# Fitting a nanobody to an acyl carrier protein

The acyl carrier protein of Ruminococcus poses a mixed chemical problem: exposed hydrophobic side chains lie among serines and acidic residues, so a binder must cover nonpolar surface without stranding the polar groups beside it. Nothing here is measured; both structures and outcomes come from a predictive model.

Target: MEKKLIDEKLRKILKDNTLMALCDENVKESSDLVEDLGLDSLTLVSFISDVEDELDIEFELDELSTDIIGKYGSLLELAENKINNKE

Starting nanobody: QVQLVESGGGLVQAGGSLRLSCAASGYSIEYFNMGWFRQAPGKEREGVAAMRSDGRLILYADSVKGRFTISRDKGKNTVYLQMDSLKPEDTATYYCAALSARRGPGREIQWGQGTQVTVSS

Here is the predicted structure of the unmutated complex.
Amino acid sequence: MEKKLIDEKLRKILKDNTLMALCDENVKESSDLVEDLGLDSLTLVSFISDVEDELDIEFELDELSTDIIGKYGSLLELAENKINNKE
Amino acid sequence: QVQLVESGGGLVQAGGSLRLSCAASGYSIEYFNMGWFRQAPGKEREGVAAMRSDGRLILYADSVKGRFTISRDKGKNTVYLQMDSLKPEDTATYYCAALSARRGPGREIQWGQGTQVTVSS
Repeated sequence: MEKKLIDEKLRKILKDNTLMALCDENVKESSDLVEDLGLDSLTLVSFISDVEDELDIEFELDELSTDIIGKYGSLLELAENKINNKE
Repeated sequence: QVQLVESGGGLVQAGGSLRLSCAASGYSIEYFNMGWFRQAPGKEREGVAAMRSDGRLILYADSVKGRFTISRDKGKNTVYLQMDSLKPEDTATYYCAALSARRGPGREIQWGQGTQVTVSS
């Protein structure tokens, strides 16, 4: 699955989990999911679960640090890696 | 419609500990992502801890990391918040929250009634 399509799917899932009205310009690779994009601890957990379900992947426990899953770009790269390696 | 009832709040001195409980009924907590939120007077409600429905992902707010621990007992259908090294800043009403782990329409956070925690200096 191409990174662009993964990015599109993640952005849709993010918009479904935040109360903020987001447009594509608001979501950058450096964006903090909590501080910048309107998630809290519970909706971040929900967002990660929704990503796993949508992409049919499973993140490992050591991949789920806030340094990785707290930044949009880091999460996108992790998701891309998981998809490309599940085969 | 899961029903949530919090207990275990109270008055405690700074440096002390409390354990909050959230008894769930109507549905098994295994179908929900579970969380704890708090709201101090004049402040926005904030998430402090969350646990994914499978128990494998746990997240904490930076302000409580290392001091608070979320856990659960599936047999008692209950979620806990162990709060150690309490500070006056932790004074708030604490709410248990449940969010269906399943995507779909009508997915809303279900809230408990709240329990007061007051930390004296």

Numbering is sequential along each chain, not by an antibody scheme. Swaps are always in the binder, and target residues are labelled as such. Each round modifies the running best, initially the starting nanobody, and swaps carry forward only where stated.

## Round 1: N33→G + L99→Y

N33 in CDR1 rests against target V45, and L99 in CDR3 against target L42. With glycine and tyrosine there, computed binding goes down sharply. No reliable pose emerges; lost packing or crowding by the ring could be responsible.

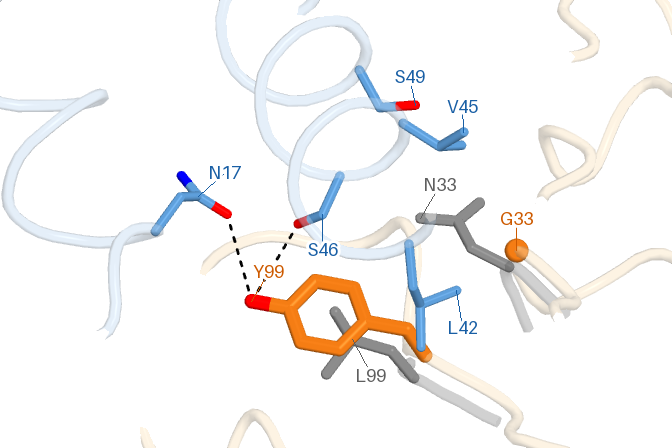
L99→Y + N33→G near target L42 and V45, with old side chains gray, new ones orange and target residues blue. Dashes in these pictures mark polar contacts in a single prediction; a bond that most other predictions lack is treated as absent in the text.

## Round 2: N33→T + R107→G

N33 touches target V45, while R107 in CDR3 hydrogen-bonds to target S46 and pairs with target D50. Predicted affinity falls steeply after these swaps. The pose is uncertain, but glycine cannot supply either of arginine's polar contacts.

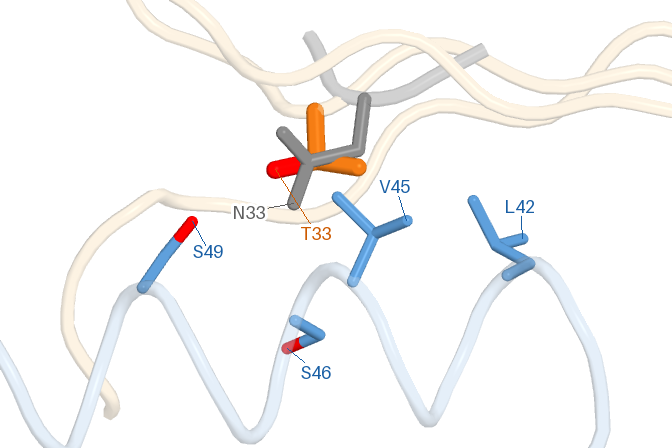
N33→T beside target V45 and S46.

## Round 3: A50→P + L59→Y

In CDR2, A50 meets target S41 and L42, and L59 meets target L44, V45 and I69. The modelled interaction gets weaker. Proline adds target V45, but tyrosine keeps only target I69, and binder R103 loses its salt bridge to target D50. The ring may fit this patch less well than leucine.

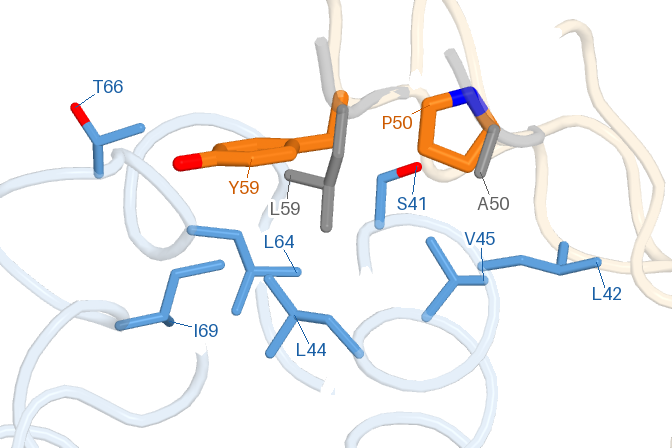
L59→Y + A50→P near target L42, L44, V45 and I69.

## Round 4: R52→Y + R103→F

R52 in CDR2 touches target V45 and pairs with target E52. R103 in CDR3 forms salt bridges with target D16, D50 and E54, close to the like-charged target K12. Making both aromatic is predicted to be very damaging. No dependable pose results, plausibly because two positive charges disappear opposite an acidic surface.

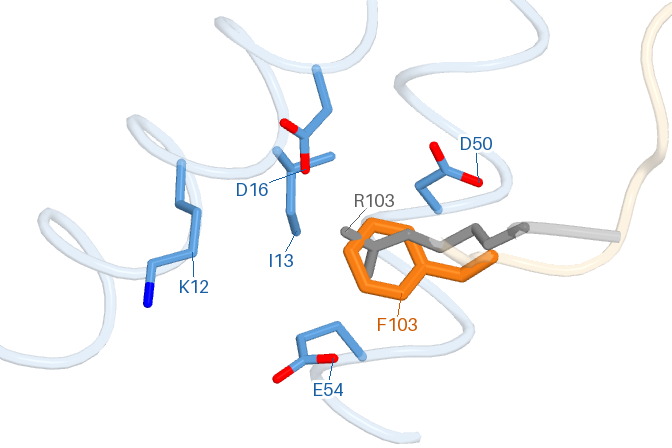
R103→F among target K12, D16, D50 and E54.

## Round 5: N33→L + A50→L

Leucines replace N33, on target V45, and A50, on target S41 and L42. The pair is expected to reduce affinity greatly. Placement becomes unreliable; binder position 50 may lack room for leucine.

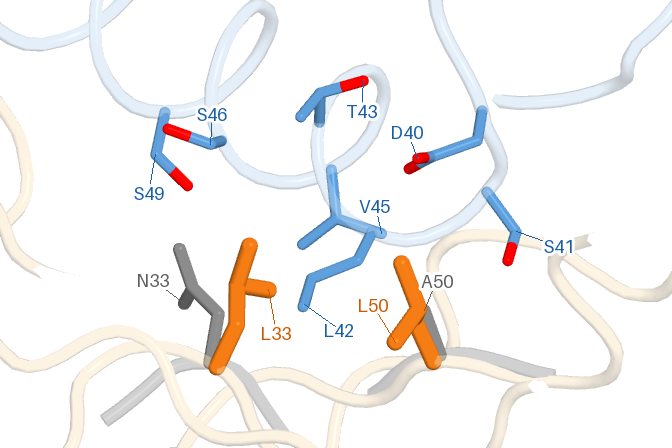
A50→L + N33→L laid onto the earlier pose, near target S41, L42 and V45.

## Round 6: N33→Q + L57→Y

N33 borders target V45, and L57 in CDR2 covers target V45, I48 and L64. When both are enlarged, predicted affinity falls. Without a trustworthy pose, poorer fit around target V45 is only a guess.

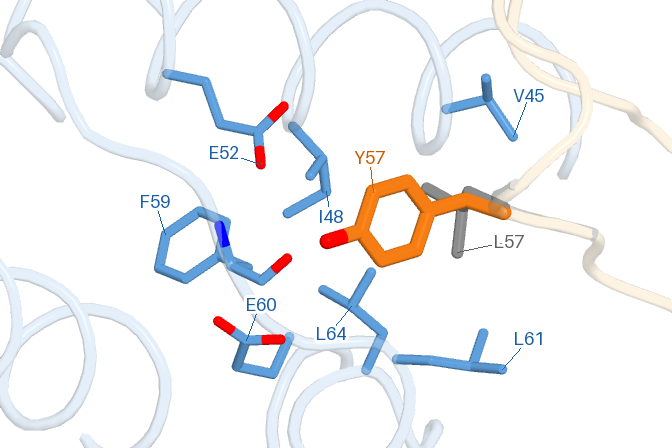
L57→Y laid onto the earlier pose, near target V45, I48 and L64.

## Round 7: M34→Y + A97→L

M34 in CDR1 and A97 in CDR3 only graze target L42. With these swaps the modelled interaction gets much weaker. New contacts cannot be assigned, though extra bulk might disturb the nanobody's own packing.

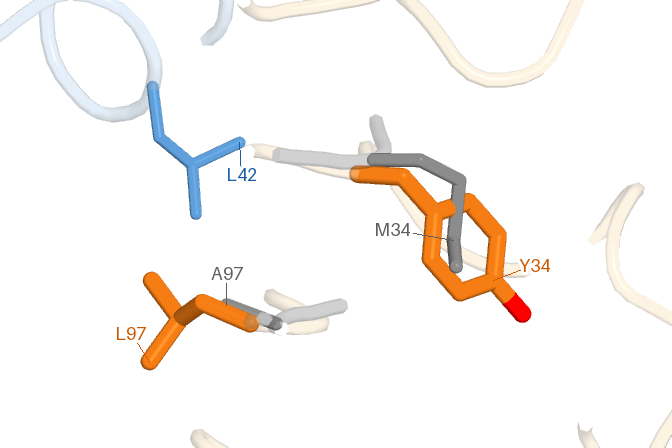
A97→L + M34→Y near target L42.

## Round 8: A50→Q + A97→W

A50 lies against target S41 and L42, and A97 just reaches the latter. Replacing both alanines sends computed binding far down. The complex has no settled arrangement, perhaps because the larger residues fill space that target L42 needs.

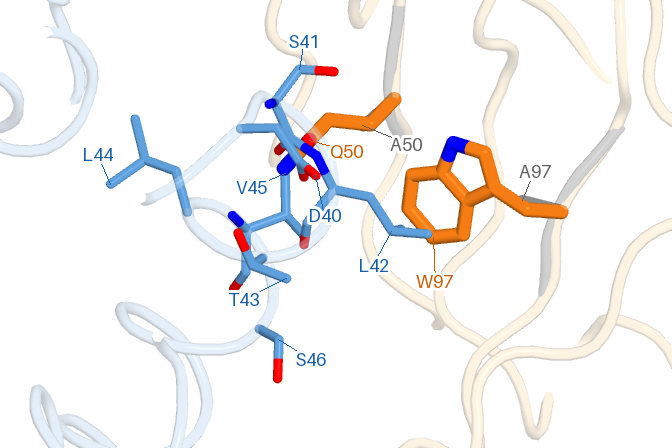
A50→Q + A97→W laid onto the earlier pose, around target S41 and L42.

## Round 9: A97→M + R103→F

A97 skims target L42, while R103 pairs with target D16, D50 and E54. These swaps are predicted to be severely damaging. The pose is unresolved, and crowding and lost charge pairing are both plausible causes.

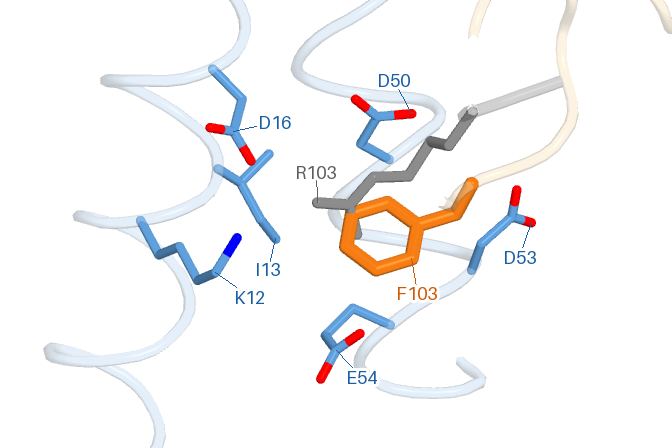
R103→F near target D16, D50, D53 and E54.

## Round 10: N33→I + L57→G

N33 and L57 share target V45, with L57 also reaching target I48 and L64. Computed binding goes down. Isoleucine contacts target L42, V45 and S46, but glycine holds no lasting contact, and binder R103 parts from target D16 and K12. The new packing apparently fails to offset the losses.

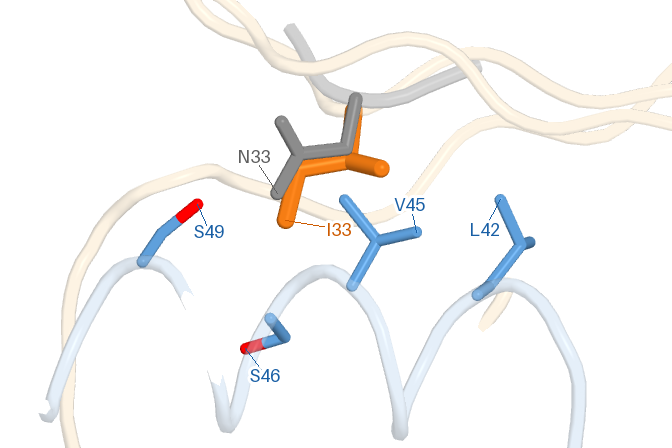
N33→I beside target L42, V45 and S46.

## Round 11: G35→Y + L57→W

Aromatics replace G35 in CDR1, which brushes target L42, and L57, on target V45, I48 and L64. Predicted affinity falls a long way. No credible pose is found, suggesting that one or both rings are too large.

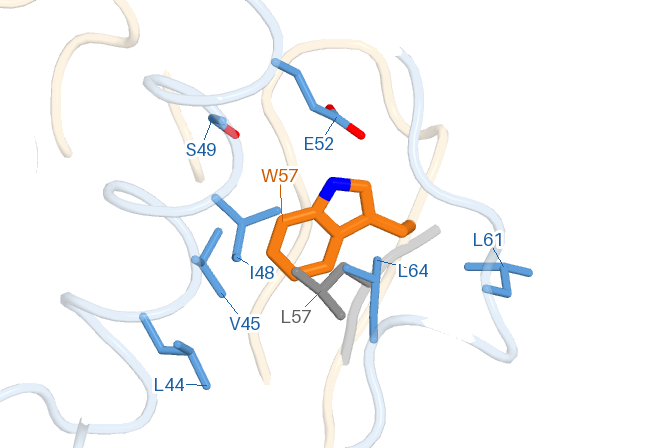
L57→W near target V45, I48 and L64.

## Round 12: A50→D + L59→R

Charges replace A50, on target S41 and L42, and L59, on target L44, V45 and I69. The modelled interaction gets far weaker. The geometry is uncertain, but burying charges against mostly nonpolar surface is probably costly.

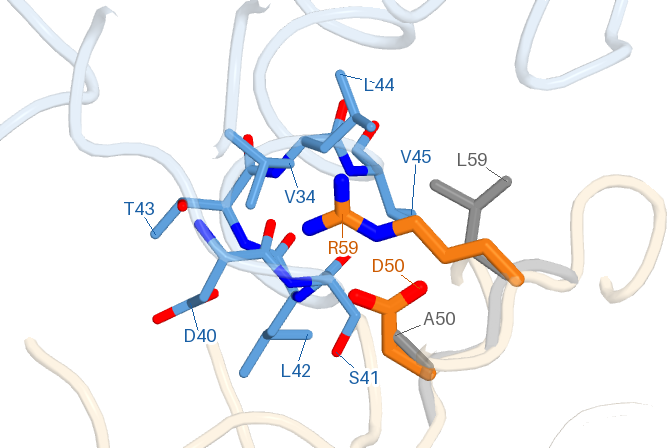
L59→R + A50→D laid onto the earlier pose, near target D40, L42, L44 and V45.

## Round 13: M34→N + G35→T

Both CDR1 residues make only glancing contact with target L42. Swapping them is expected to reduce affinity substantially. There is no firm pose, and such faint original contacts do not explain the loss.

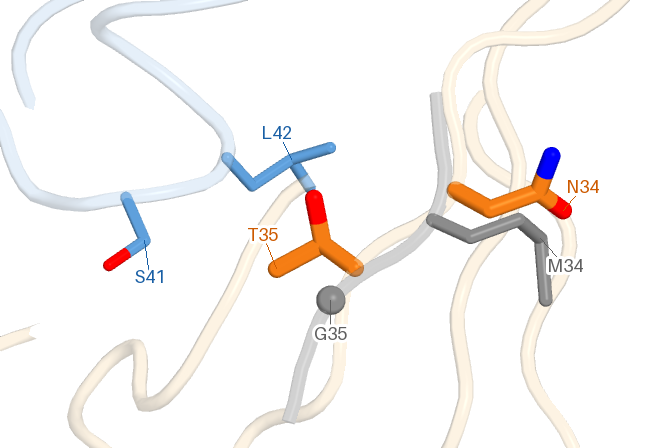
G35→T + M34→N near target S41 and L42.

## Round 14: L59→I + I109→R

L59 covers target L44, V45 and I69, and I109 in CDR3 touches target L42. Predicted affinity rises, and this variant becomes the running best.

R109 still touches target L42 and adds a salt bridge to target D40, while I59 trades target I69 for T66. Binder R56 gains a hydrogen bond to the backbone of target F59, and binder R103 leaves target K12 and D16. Arginine plausibly suits this boundary, with its aliphatic stem on leucine and its charged tip on aspartate, although neither swap is tested alone.

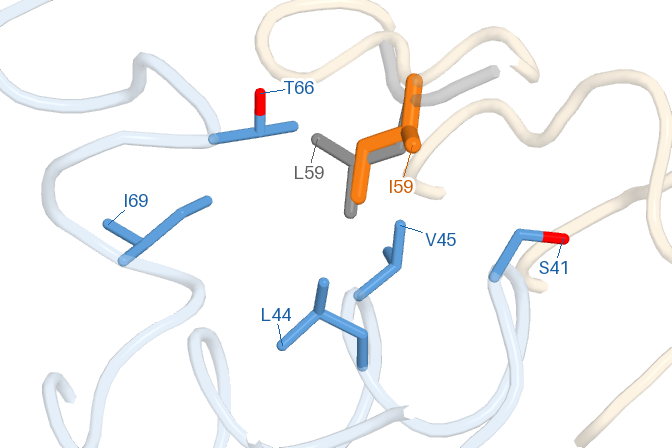
L59→I near target L44, V45, T66 and I69.

## Round 15: L57→I + L99→D

L57 now contacts target V45, I48, L64 and I69, and L99 meets target L42. The pair is predicted to be advantageous, and both swaps join the running best.

I57 exchanges target I69 for S49, while D99 stays against target L42. Elsewhere, binder R52 hydrogen-bonds to target S49, binder R56 pairs with target E52, and binder P105 reaches target D16. The loops may be seated more favorably; aspartate's own contact offers no clear explanation.

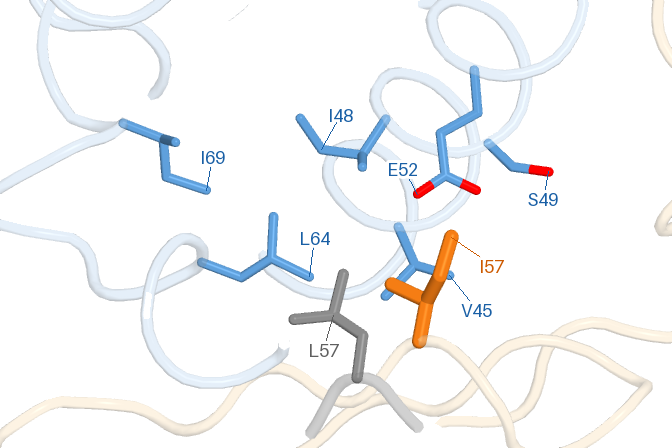
L57→I among target V45, I48, S49 and L64.

## Round 16: M51→V + A97→I

M51 in CDR2 scarcely reaches target V45, and A97 is similarly marginal at target L42. Computed binding goes down heavily. No convincing pose remains; the β-branched replacements may distort packing at the loop bases.

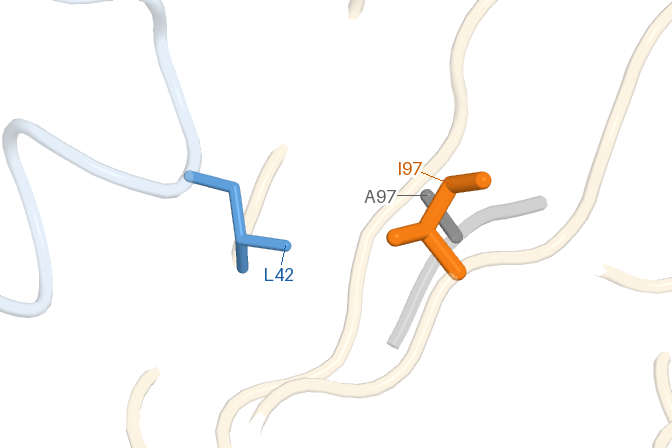
A97→I near target L42.

## Round 17: R52→N + I59→L

R52 touches target V45, hydrogen-bonds to target S49 and pairs with target E52; I59 rests on target L44 and V45. The modelled interaction gets stronger, so the running best takes both swaps.

N52 keeps only the hydrogen bond, while the restored L59 adds target L64 and I69. Binder R103 gains contact with target D53, and binder N33 leaves target V45. Broader leucine packing may help, and the lost salt bridge may be dispensable because binder R56 also engages target E52.

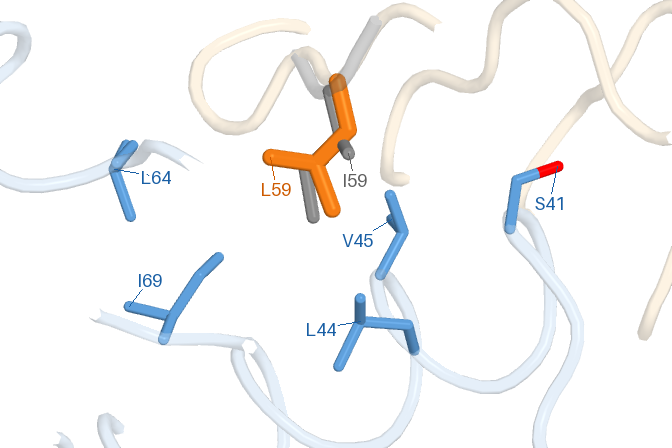
I59→L near target L44, V45, L64 and I69.

## Round 18: N33→W + R56→N

N33 now hydrogen-bonds to target S46, and R56 in CDR2 pairs with target E52 and E58. Predicted affinity falls sharply. The pose is doubtful, but tryptophan may crowd the helix, and neutral asparagine cannot form salt bridges.

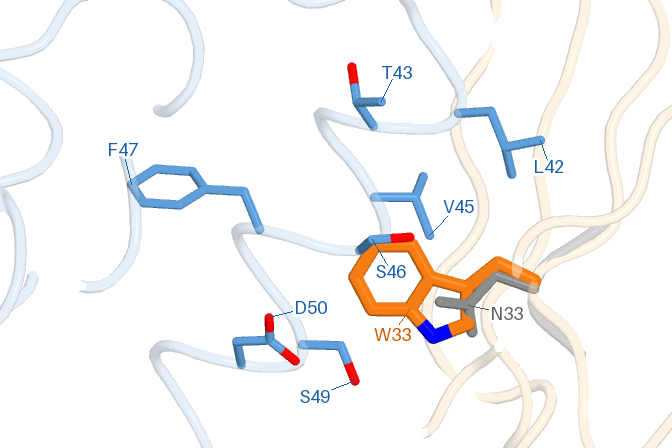
N33→W laid onto the earlier pose, near target V45, S46 and S49.

## The resulting design

The best design overall comes from round 17 and carries R52→N + L57→I + L99→D + I109→R. Its computed binding is far above that of the start, with moderate confidence in the predicted interface.

Final nanobody: QVQLVESGGGLVQAGGSLRLSCAASGYSIEYFNMGWFRQAPGKEREGVAAMNSDGRIILYADSVKGRFTISRDKGKNTVYLQMDSLKPEDTATYYCAADSARRGPGRERQWGQGTQVTVSS

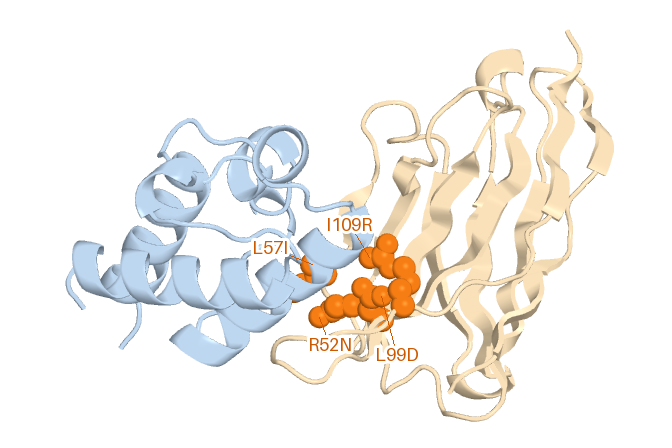
The final complex, with the target pale blue, the binder pale orange and side chains that differ from the start as orange spheres.

## What this target wants from a binder

The predictions favor a compact nonpolar center. Binder A50 and framework F37 sit against target L42, while aliphatic I57 and L59 cover target L44, V45, I48, L64 and I69. Beside them, the binder's small amides N33 and N52 hydrogen-bond to target S46 and S49.

Around this center they favor arginines facing acids: R56 at target E52 and E58, R103 and R107 near target D50, and R109 at target D40.

Designs fare worse in the predictions when they enlarge binder G35, A50 or A97, put aromatics at 57 or 59, strip the side chain from 57, charge both 50 and 59, or replace N33, R56, R103 or R107. Because every round pairs two swaps, these preferences for individual positions remain inferences.